Researcher: A helical phenylalanine, with charged residues nearby, marks this site on an XRE-family helix-turn-helix transcriptional regulator from Microbacterium.

The target sequence is: MILVRHEIGEVLRDFRQQKGRTLRQVAGRASVALGYLSEVERGQKEASSEILASVAEALEVPISIIMREVSDRLSVLEGMPTFPDVVPDDLVALDAELAESELSLH

The starting nanobody is: QVQLVESGGGLVQPGGSLRLSCAASGFILGIAVMAWFRQAPGKEREGVSWLYIKSGFTTYVDSVKDRFTISRHNANNTVYLQMNMLKPEDTAIYYCAAARGRHSLGQTESYDYWGQGTQVTVSS

Backbone model:
Amino acid sequence: MILVRHEIGEVLRDFRQQKGRTLRQVAGRASVALGYLSEVERGQKEASSEILASVAEALEVPISIIMREVSDRLSVLEGMPTFPDVVPDDLVALDAELAESELSLH
Amino acid sequence: QVQLVESGGGLVQPGGSLRLSCAASGFILGIAVMAWFRQAPGKEREGVSWLYIKSGFTTYVDSVKDRFTISRHNANNTVYLQMNMLKPEDTAIYYCAAARGRHSLGQTESYDYWGQGTQVTVSS
Repeated sequence: MILVRHEIGEVLRDFRQQKGRTLRQVAGRASVALGYLSEVERGQKEASSEILASVAEALEVPISIIMREVSDRLSVLEGMPTFPDVVPDDLVALDAELAESELSLH
Repeated sequence: QVQLVESGGGLVQPGGSLRLSCAASGFILGIAVMAWFRQAPGKEREGVSWLYIKSGFTTYVDSVKDRFTISRHNANNTVYLQMNMLKPEDTAIYYCAAARGRHSLGQTESYDYWGQGTQVTVSS
């Protein structure tokens, strides 16, 4: 079973670790109990909207970014096709290539 | 095949600035995050800055926050690290890294591609 709270917890933990912060530091800044934040990060508790907002603010990460990362993780777990490894930095060139293909098919 | 080449390192006085560049060449296939890591003598390689490619979100380890800025410009596939207010403790080899996955991005094992590094020395 895919548990959204597990992926949310891992994303929060990853951002905390990127900043080099301890659970105690983030819990203190977010005004949540240390043990509660630990359980949230491990996916053992569902963070309320209010708790998620407080933790996101403490991490200085927008909730929208957190949810985007959760969505990407869920897509992999659900076995959805990922986009090709080629993520063109030149979407304009891709558009031109498609337009050129239509013209040259004549 | 992605290749990453860092440049811009050098010797600088405390309080000075440097801009590192990481030129990505080859087929940049499914890269989710570009990051800078550094390794000081006798220490483990540590994450410094992260750029999430699709969202444009950037984040930093606390020790460099407000002094370092990661950025990416246009289709030249280059990521920059602007380093201001440099301190002797910033002395390290700086590595550019790229990850296709999104898990444990503070850990070196999560990165699929690495540059060879560029030396930054801040001496008083």

How do they meet?

Modeller: The structures and binding effects here all come from computation rather than experiment. Numbering runs sequentially along each chain, without an antibody scheme. That phenylalanine is the target's Phe15, and Tyr52 and Phe57 of the binder's CDR2 rest against it. CDR3 reaches the target's Asp14, Glu69, Asp72 and Arg73.

Researcher: What does Tyr52Ile + Phe57Tyr do to the binder?

Modeller: It scores far below the start, which remains the template, the best design so far. Originally Tyr52 contacts target Phe15 and Glu69 and hydrogen-bonds to Gln18, while Phe57 covers target Phe15, Val61, Pro62 and Ile65. The mutant cannot be placed reliably. Isoleucine lacks Tyr52's ring and hydroxyl, a plausible cause, though this pair does not isolate it.

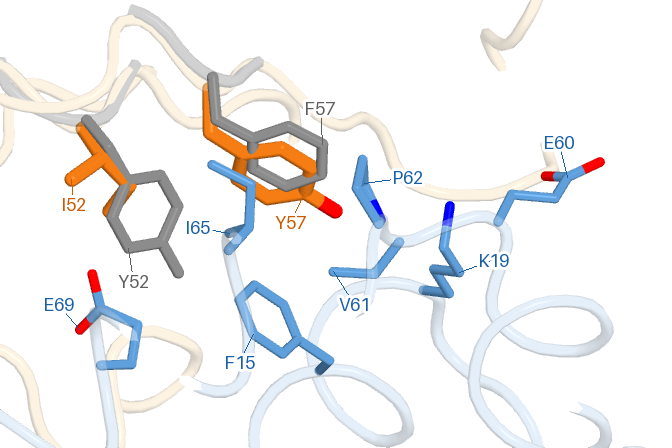
Tyr52Ile + Phe57Tyr is overlaid on the template's pose near target Phe15, Ile65 and Glu69, with old side chains gray, new ones orange and target residues blue. Throughout, dashed lines are the polar contacts of just the one model drawn; the description keeps to bonds found in a majority of the models.

Researcher: And His103Arg, in CDR3?

Modeller: Computed binding goes up, and this becomes the template. His103 lies against target Arg73 and hydrogen-bonds to it. Arginine gives that up and puts one positive charge near another, so these contacts do not explain the gain.

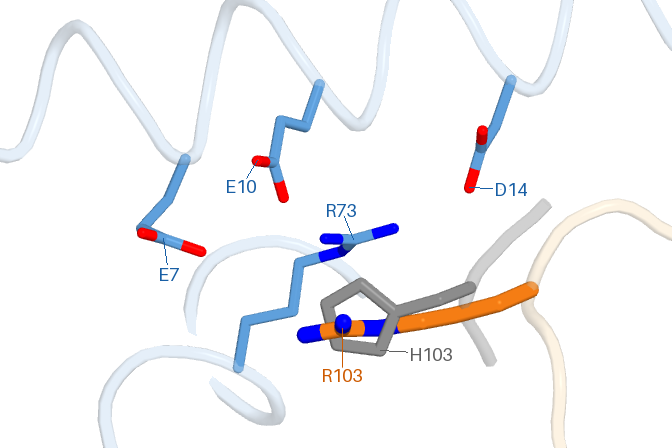
His103Arg is shown with target Glu7, Glu10, Asp14 and Arg73.

Researcher: What about Arg103Trp at the same position?

Modeller: It underperforms in silico, so Arg103 stays. Tryptophan removes the like-charge pairing and lies against target Arg73, Val76 and Leu77. The binder shifts, and its Leu29 picks up target Leu94. The added hydrophobic contact apparently does not make up for the lost arginine or the altered pose.

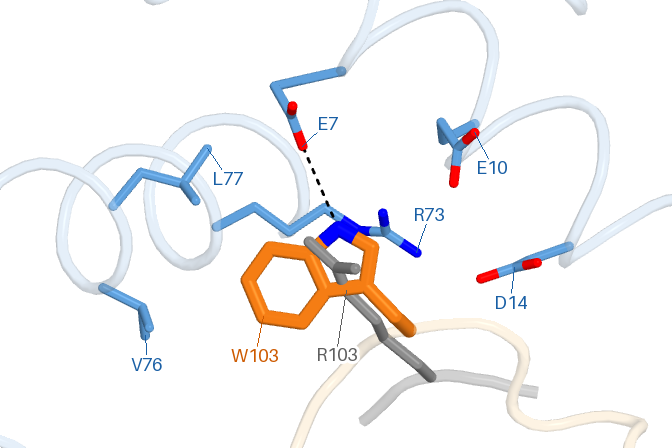
Arg103Trp appears among target Glu7, Glu10, Arg73, Val76 and Leu77.

Researcher: How does Leu29Ser + Phe57Tyr fare?

Modeller: It scores above the template, and both mutations are carried forward. In CDR1, Leu29 contacts target Pro84, Val87 and Leu91, whereas serine meets Leu98 in a shifted pose. Tyr57 keeps a ring on target Phe15 and Ile65 but lets go of Val61 and Pro62, and the binder's Lys65 comes near the similarly charged target Arg21. Neither mutation can take the credit alone, but tyrosine is tolerated at 57, which casts more suspicion on the earlier Tyr52Ile.

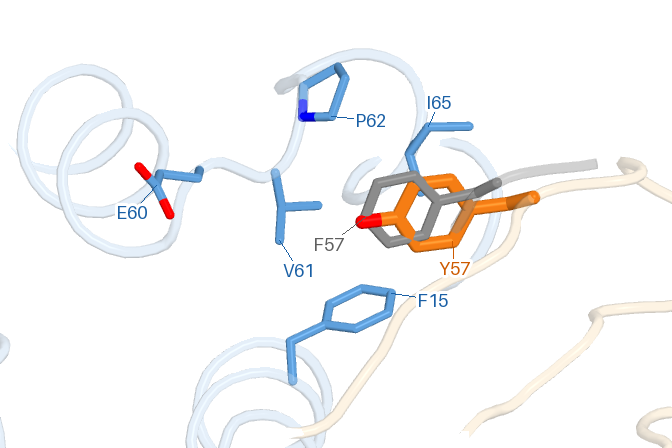
Phe57Tyr is shown beside target Phe15, Val61, Pro62 and Ile65.

Researcher: What happens with Ser104Gly in CDR3?

Modeller: Computed binding is about unchanged, and the template keeps serine. Both residues hydrogen-bond to target Asp14 through their backbone, which probably makes the side chain dispensable. The pose moves, bringing the binder's Asp62 near another acid, target Glu60.

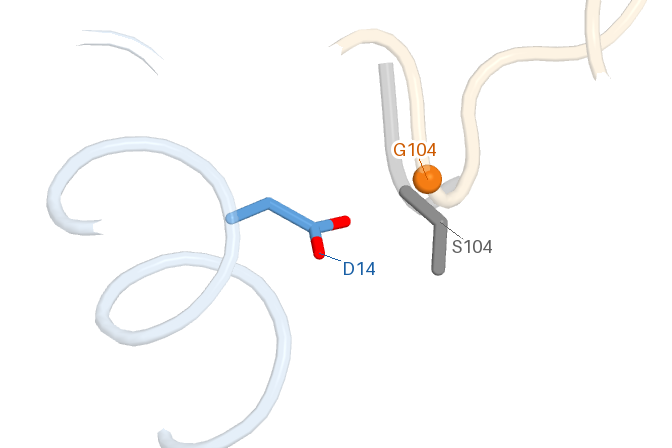
Ser104Gly is drawn with target Asp14.

Researcher: And Gly106Ala + Asp112Asn, both in CDR3?

Modeller: That is a predicted gain, and the pair enters the template. Gly106 only grazes target Gln18, while alanine nestles against Gln17 and Gln18. Position 112 has no persistent target contact with either residue. The methyl group may fill a small gap, but a stiffer loop or the removal of a negative charge could also contribute.

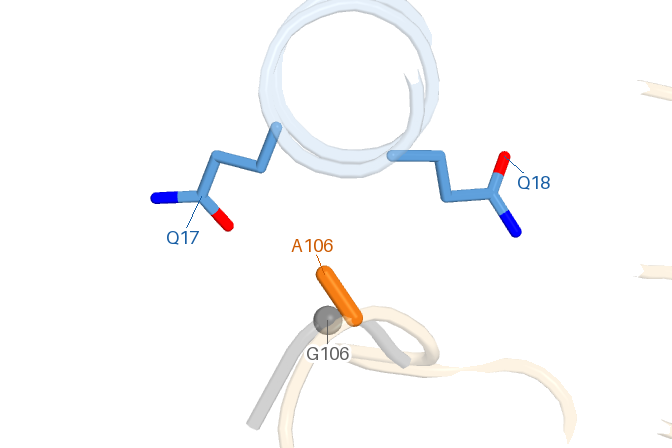
Gly106Ala is shown next to target Gln17 and Gln18.

Researcher: What comes of Trp50Ser + Tyr52Arg in CDR2?

Modeller: A large predicted loss, so neither is kept. In the template, Trp50 leans on target Gln18, and Tyr52 hydrogen-bonds to that glutamine while contacting Phe15 and Glu69. No dependable pose emerges for the mutant. Removing both rings probably dismantles this packing, although their shares cannot be separated.

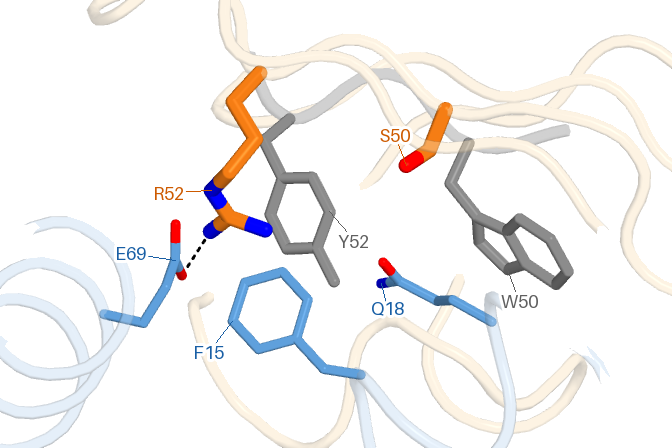
Trp50Ser + Tyr52Arg appears with target Phe15, Gln18 and Glu69.

Researcher: How about Ser55Thr + Arg102Gly?

Modeller: It is inferior by the score, and the template stands. In CDR3, Arg102 forms salt bridges with target Glu69 and Asp72 and a backbone hydrogen bond to Arg73, whereas glycine merely brushes Arg73. In CDR2, Ser55 skims target Arg68 and Asp85, while threonine contacts Ile65. The pose shifts, and the binder's Lys54 loses its packing with target Thr82 and Phe83. The missing salt bridges are a plausible cost, but either mutation could be responsible.

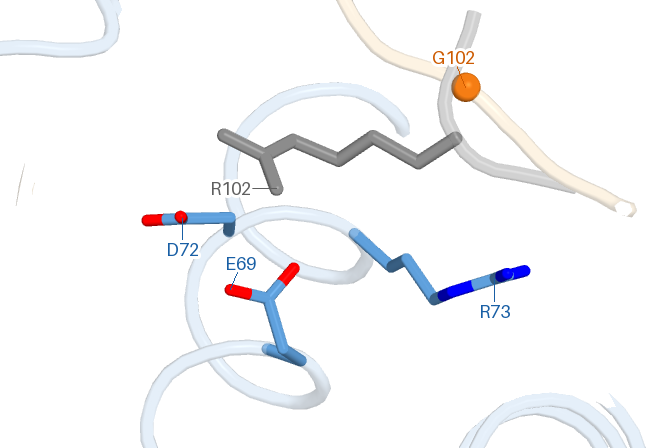
Arg102Gly is shown with target Glu69, Asp72 and Arg73.

Researcher: What does Ala106Val do?

Modeller: It scores level with the template, so alanine stays. Valine touches the same target residues, Gln17 and Gln18. There seems to be room for its branched side chain, but no further partner for it.

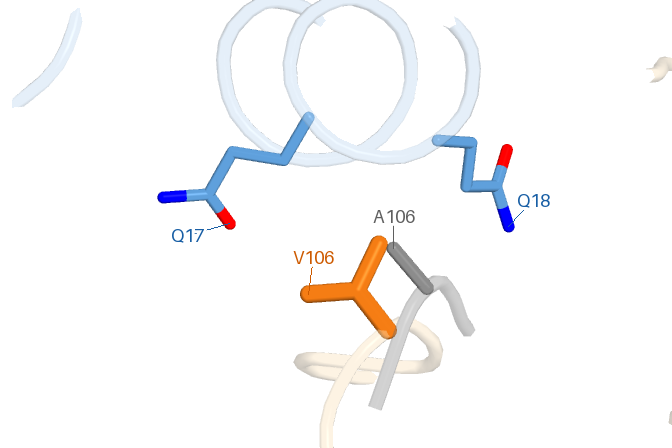
Ala106Val is drawn beside target Gln17 and Gln18.

Researcher: And Lys54Arg + Arg103His?

Modeller: The mutant performs about the same in silico and is not adopted. In CDR2, Lys54 lies along target Asp72 and the loop from Thr82 to Asp85. Arginine loses that packing but preserves the salt bridge to Asp72 and the hydrogen bond to Phe83's backbone. In the current template, Arg103 forms salt bridges with target Glu7 and Glu10, which may offset its closeness to Arg73. Histidine instead hydrogen-bonds to Glu10 and Arg73, and the binder's Tyr57 gains target Val61. The mutations may each be neutral here, or may cancel.

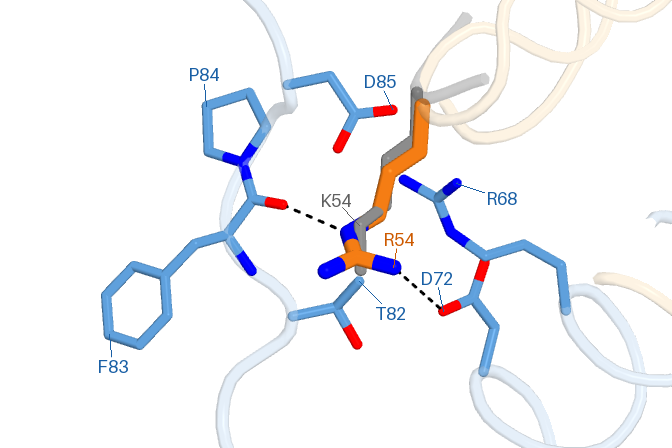
Lys54Arg is shown with target Arg68, Asp72 and Thr82 through Asp85.

Researcher: What is the result of Ile28Trp + Tyr57Lys?

Modeller: Computed binding goes down sharply, and the template is retained. Ile28, in CDR1, has no consistent target contact, while Tyr57 rests on target Phe15 and Ile65. The mutant's placement is uncertain. A charged lysine seems a poor match for that hydrophobic patch, though the bulky tryptophan may also interfere.

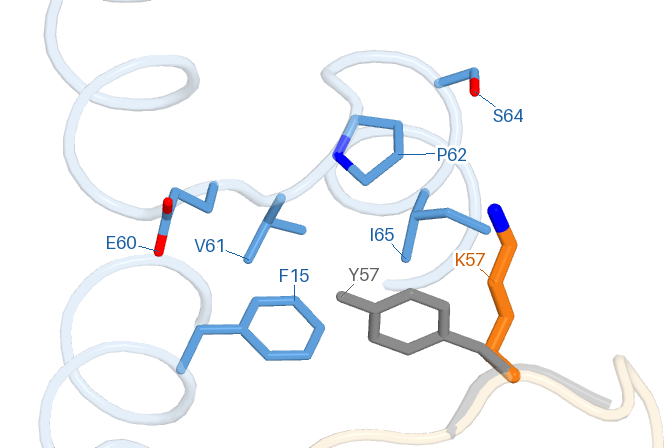
Tyr57Lys is overlaid on the template's pose near target Phe15, Val61, Pro62 and Ile65.

Researcher: How does Arg102Leu compare?

Modeller: It scores below the template, so arginine remains. Leucine preserves the packing against target Asp72 and Arg73 and the backbone hydrogen bond to Arg73, but cannot form the salt bridges to Glu69 and Asp72. As the pose shifts, the binder's Lys54 also loses packing with target Asp72, Thr82 and Phe83. Together with the glycine-containing mutant, this suggests that position 102 needs its charge as well as its bulk.

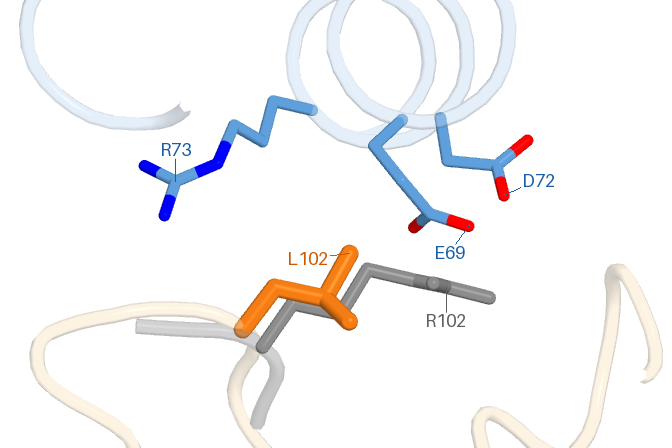
Arg102Leu appears beside target Glu69, Asp72 and Arg73.

Researcher: What about Leu105Gln in CDR3?

Modeller: It gives a predicted loss and is set aside. Leucine makes only glancing contact with target Asp14 and Gln18. In the mutant, the backbones of Gln105 and Ala106 hydrogen-bond to Asp14, but the binder's Lys54 loses packing against target Asp72, Thr82 and Phe83. New bonds in one loop may come at the expense of another loop's fit.

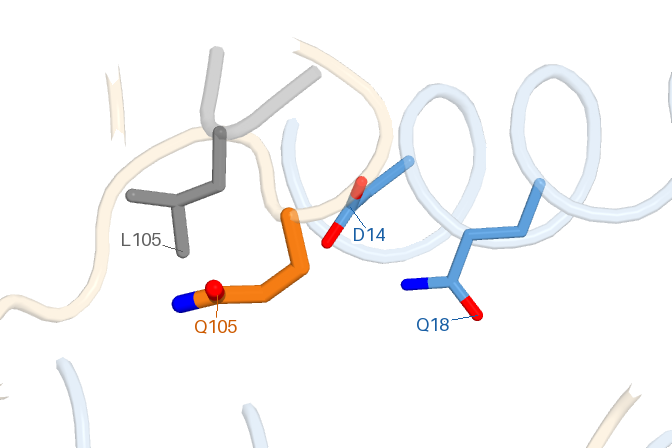
Leu105Gln is shown with target Asp14 and Gln18.

Researcher: And Tyr57Ser?

Modeller: It is far inferior by the score, and tyrosine stays. The ring's contact with target Phe15 and Ile65 disappears, and the binder adopts a different pose, with Ser57 hydrogen-bonding to target Asp14 and Arg73. This single mutation supports the idea that a ring at 57 holds the binder on the hydrophobic patch.

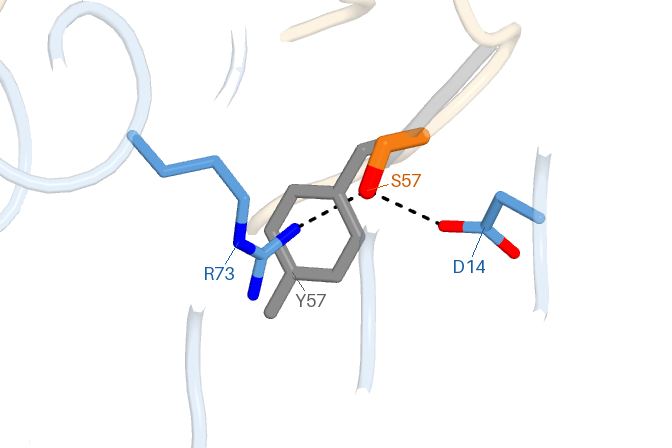
Tyr57Ser is shown near target Asp14 and Arg73, with the template overlaid on the mutant's pose.

Researcher: What follows from Trp50Ser + Lys54Ile?

Modeller: It underperforms heavily in silico, leaving the template in place. The mutations remove the ring that meets target Gln18 and the amine suited to target Asp72 and Phe83's backbone. The resulting pose is too uncertain to describe. Both mutants containing Trp50Ser score far down, but neither tests it alone.

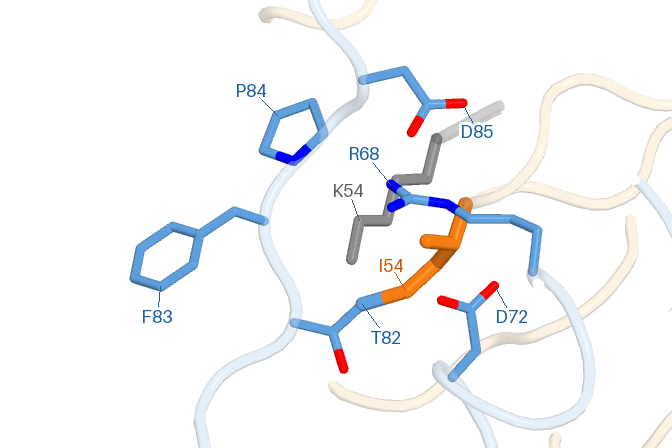
Lys54Ile is drawn with target Arg68, Asp72 and Thr82 through Asp85.

Researcher: What does Ser55Thr do by itself?

Modeller: It brings a large predicted loss, so serine is kept. Ser55 hardly meets target Arg68 and Asp85, yet with threonine the binder has no reliable placement. The contacts explain neither this nor the milder loss when Arg102Gly accompanies it. Branching might disturb CDR2 in a way that the double mutant's shifted pose partly accommodates.

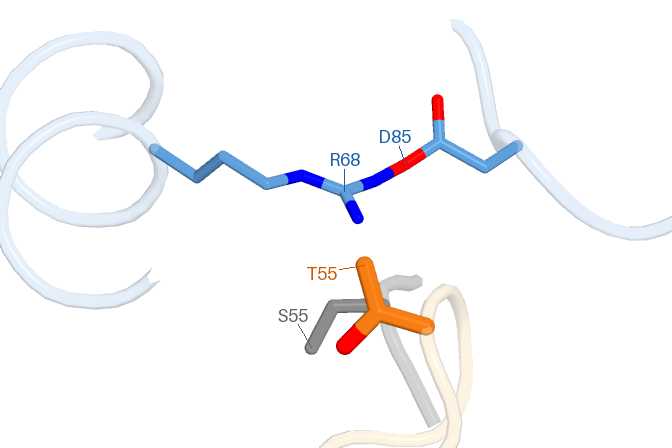
Ser55Thr is overlaid on the template's pose beside target Arg68 and Asp85.

Researcher: How does Ser104Asn fare?

Modeller: It roughly ties the template by the score and is not carried forward. Asparagine keeps the backbone hydrogen bond to target Asp14 and adds a hydrogen bond to Arg13. Meanwhile the pose shifts, and the binder's Lys54 loses packing with target Thr82 and Phe83. As with glycine, the backbone seems to matter more than the side chain.

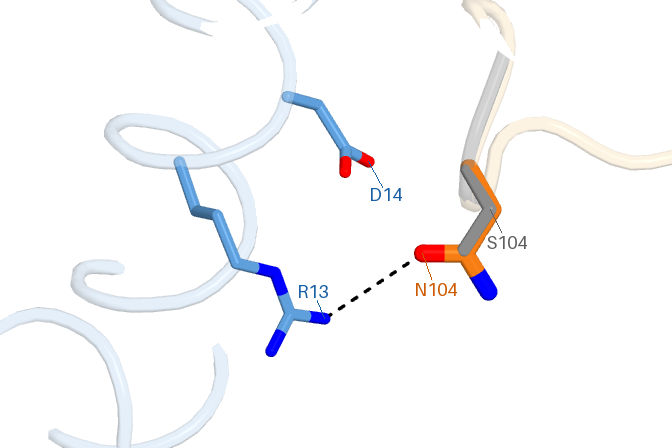
Ser104Asn is shown near target Arg13 and Asp14, with the template overlaid on the mutant's pose.

Researcher: Which design is best overall?

Modeller: The one carrying Leu29Ser + Phe57Tyr + His103Arg + Gly106Ala + Asp112Asn. It scores far above the start, and its interface is predicted with confidence.

Its sequence is: QVQLVESGGGLVQPGGSLRLSCAASGFISGIAVMAWFRQAPGKEREGVSWLYIKSGYTTYVDSVKDRFTISRHNANNTVYLQMNMLKPEDTAIYYCAAARGRRSLAQTESYNYWGQGTQVTVSS

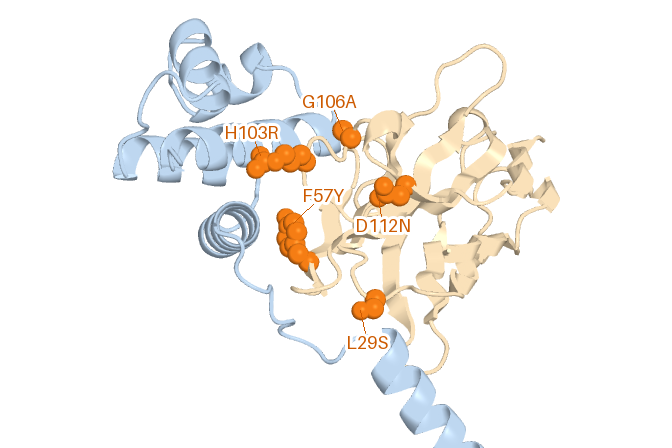
The final complex has the target in pale blue and the binder in pale orange, with side chains that differ from the start as orange spheres.

Researcher: What does this target want from a binder?

Modeller: The predictions favor an aromatic CDR2, with Trp50 and Tyr52 around target Gln18, and Tyr52 and a ring at 57 on target Phe15. The evidence is most direct for 57, since 50 and 52 change only in double mutants.

Beside those rings, they favor positive side chains facing the target's acids: Arg102 at Glu69 and Asp72, lysine or perhaps arginine at 54 for Asp72, and Arg103 toward Glu7 and Glu10. Binder position 104 offers its backbone to target Asp14 and accepts serine, glycine or asparagine, while alanine or valine at 106 fits against target Gln17 and Gln18. The framework's Asp62 and Lys65 form salt bridges with target Arg21 and Glu60 respectively, though no mutant tests them.

The predictions argue against replacing the CDR2 rings with small or charged residues, removing the charge at 102, or placing threonine at 55, tryptophan at 103 or glutamine at 105. Several of those mutants add a contact while computed binding falls, so each new contact has to be weighed against what moves elsewhere.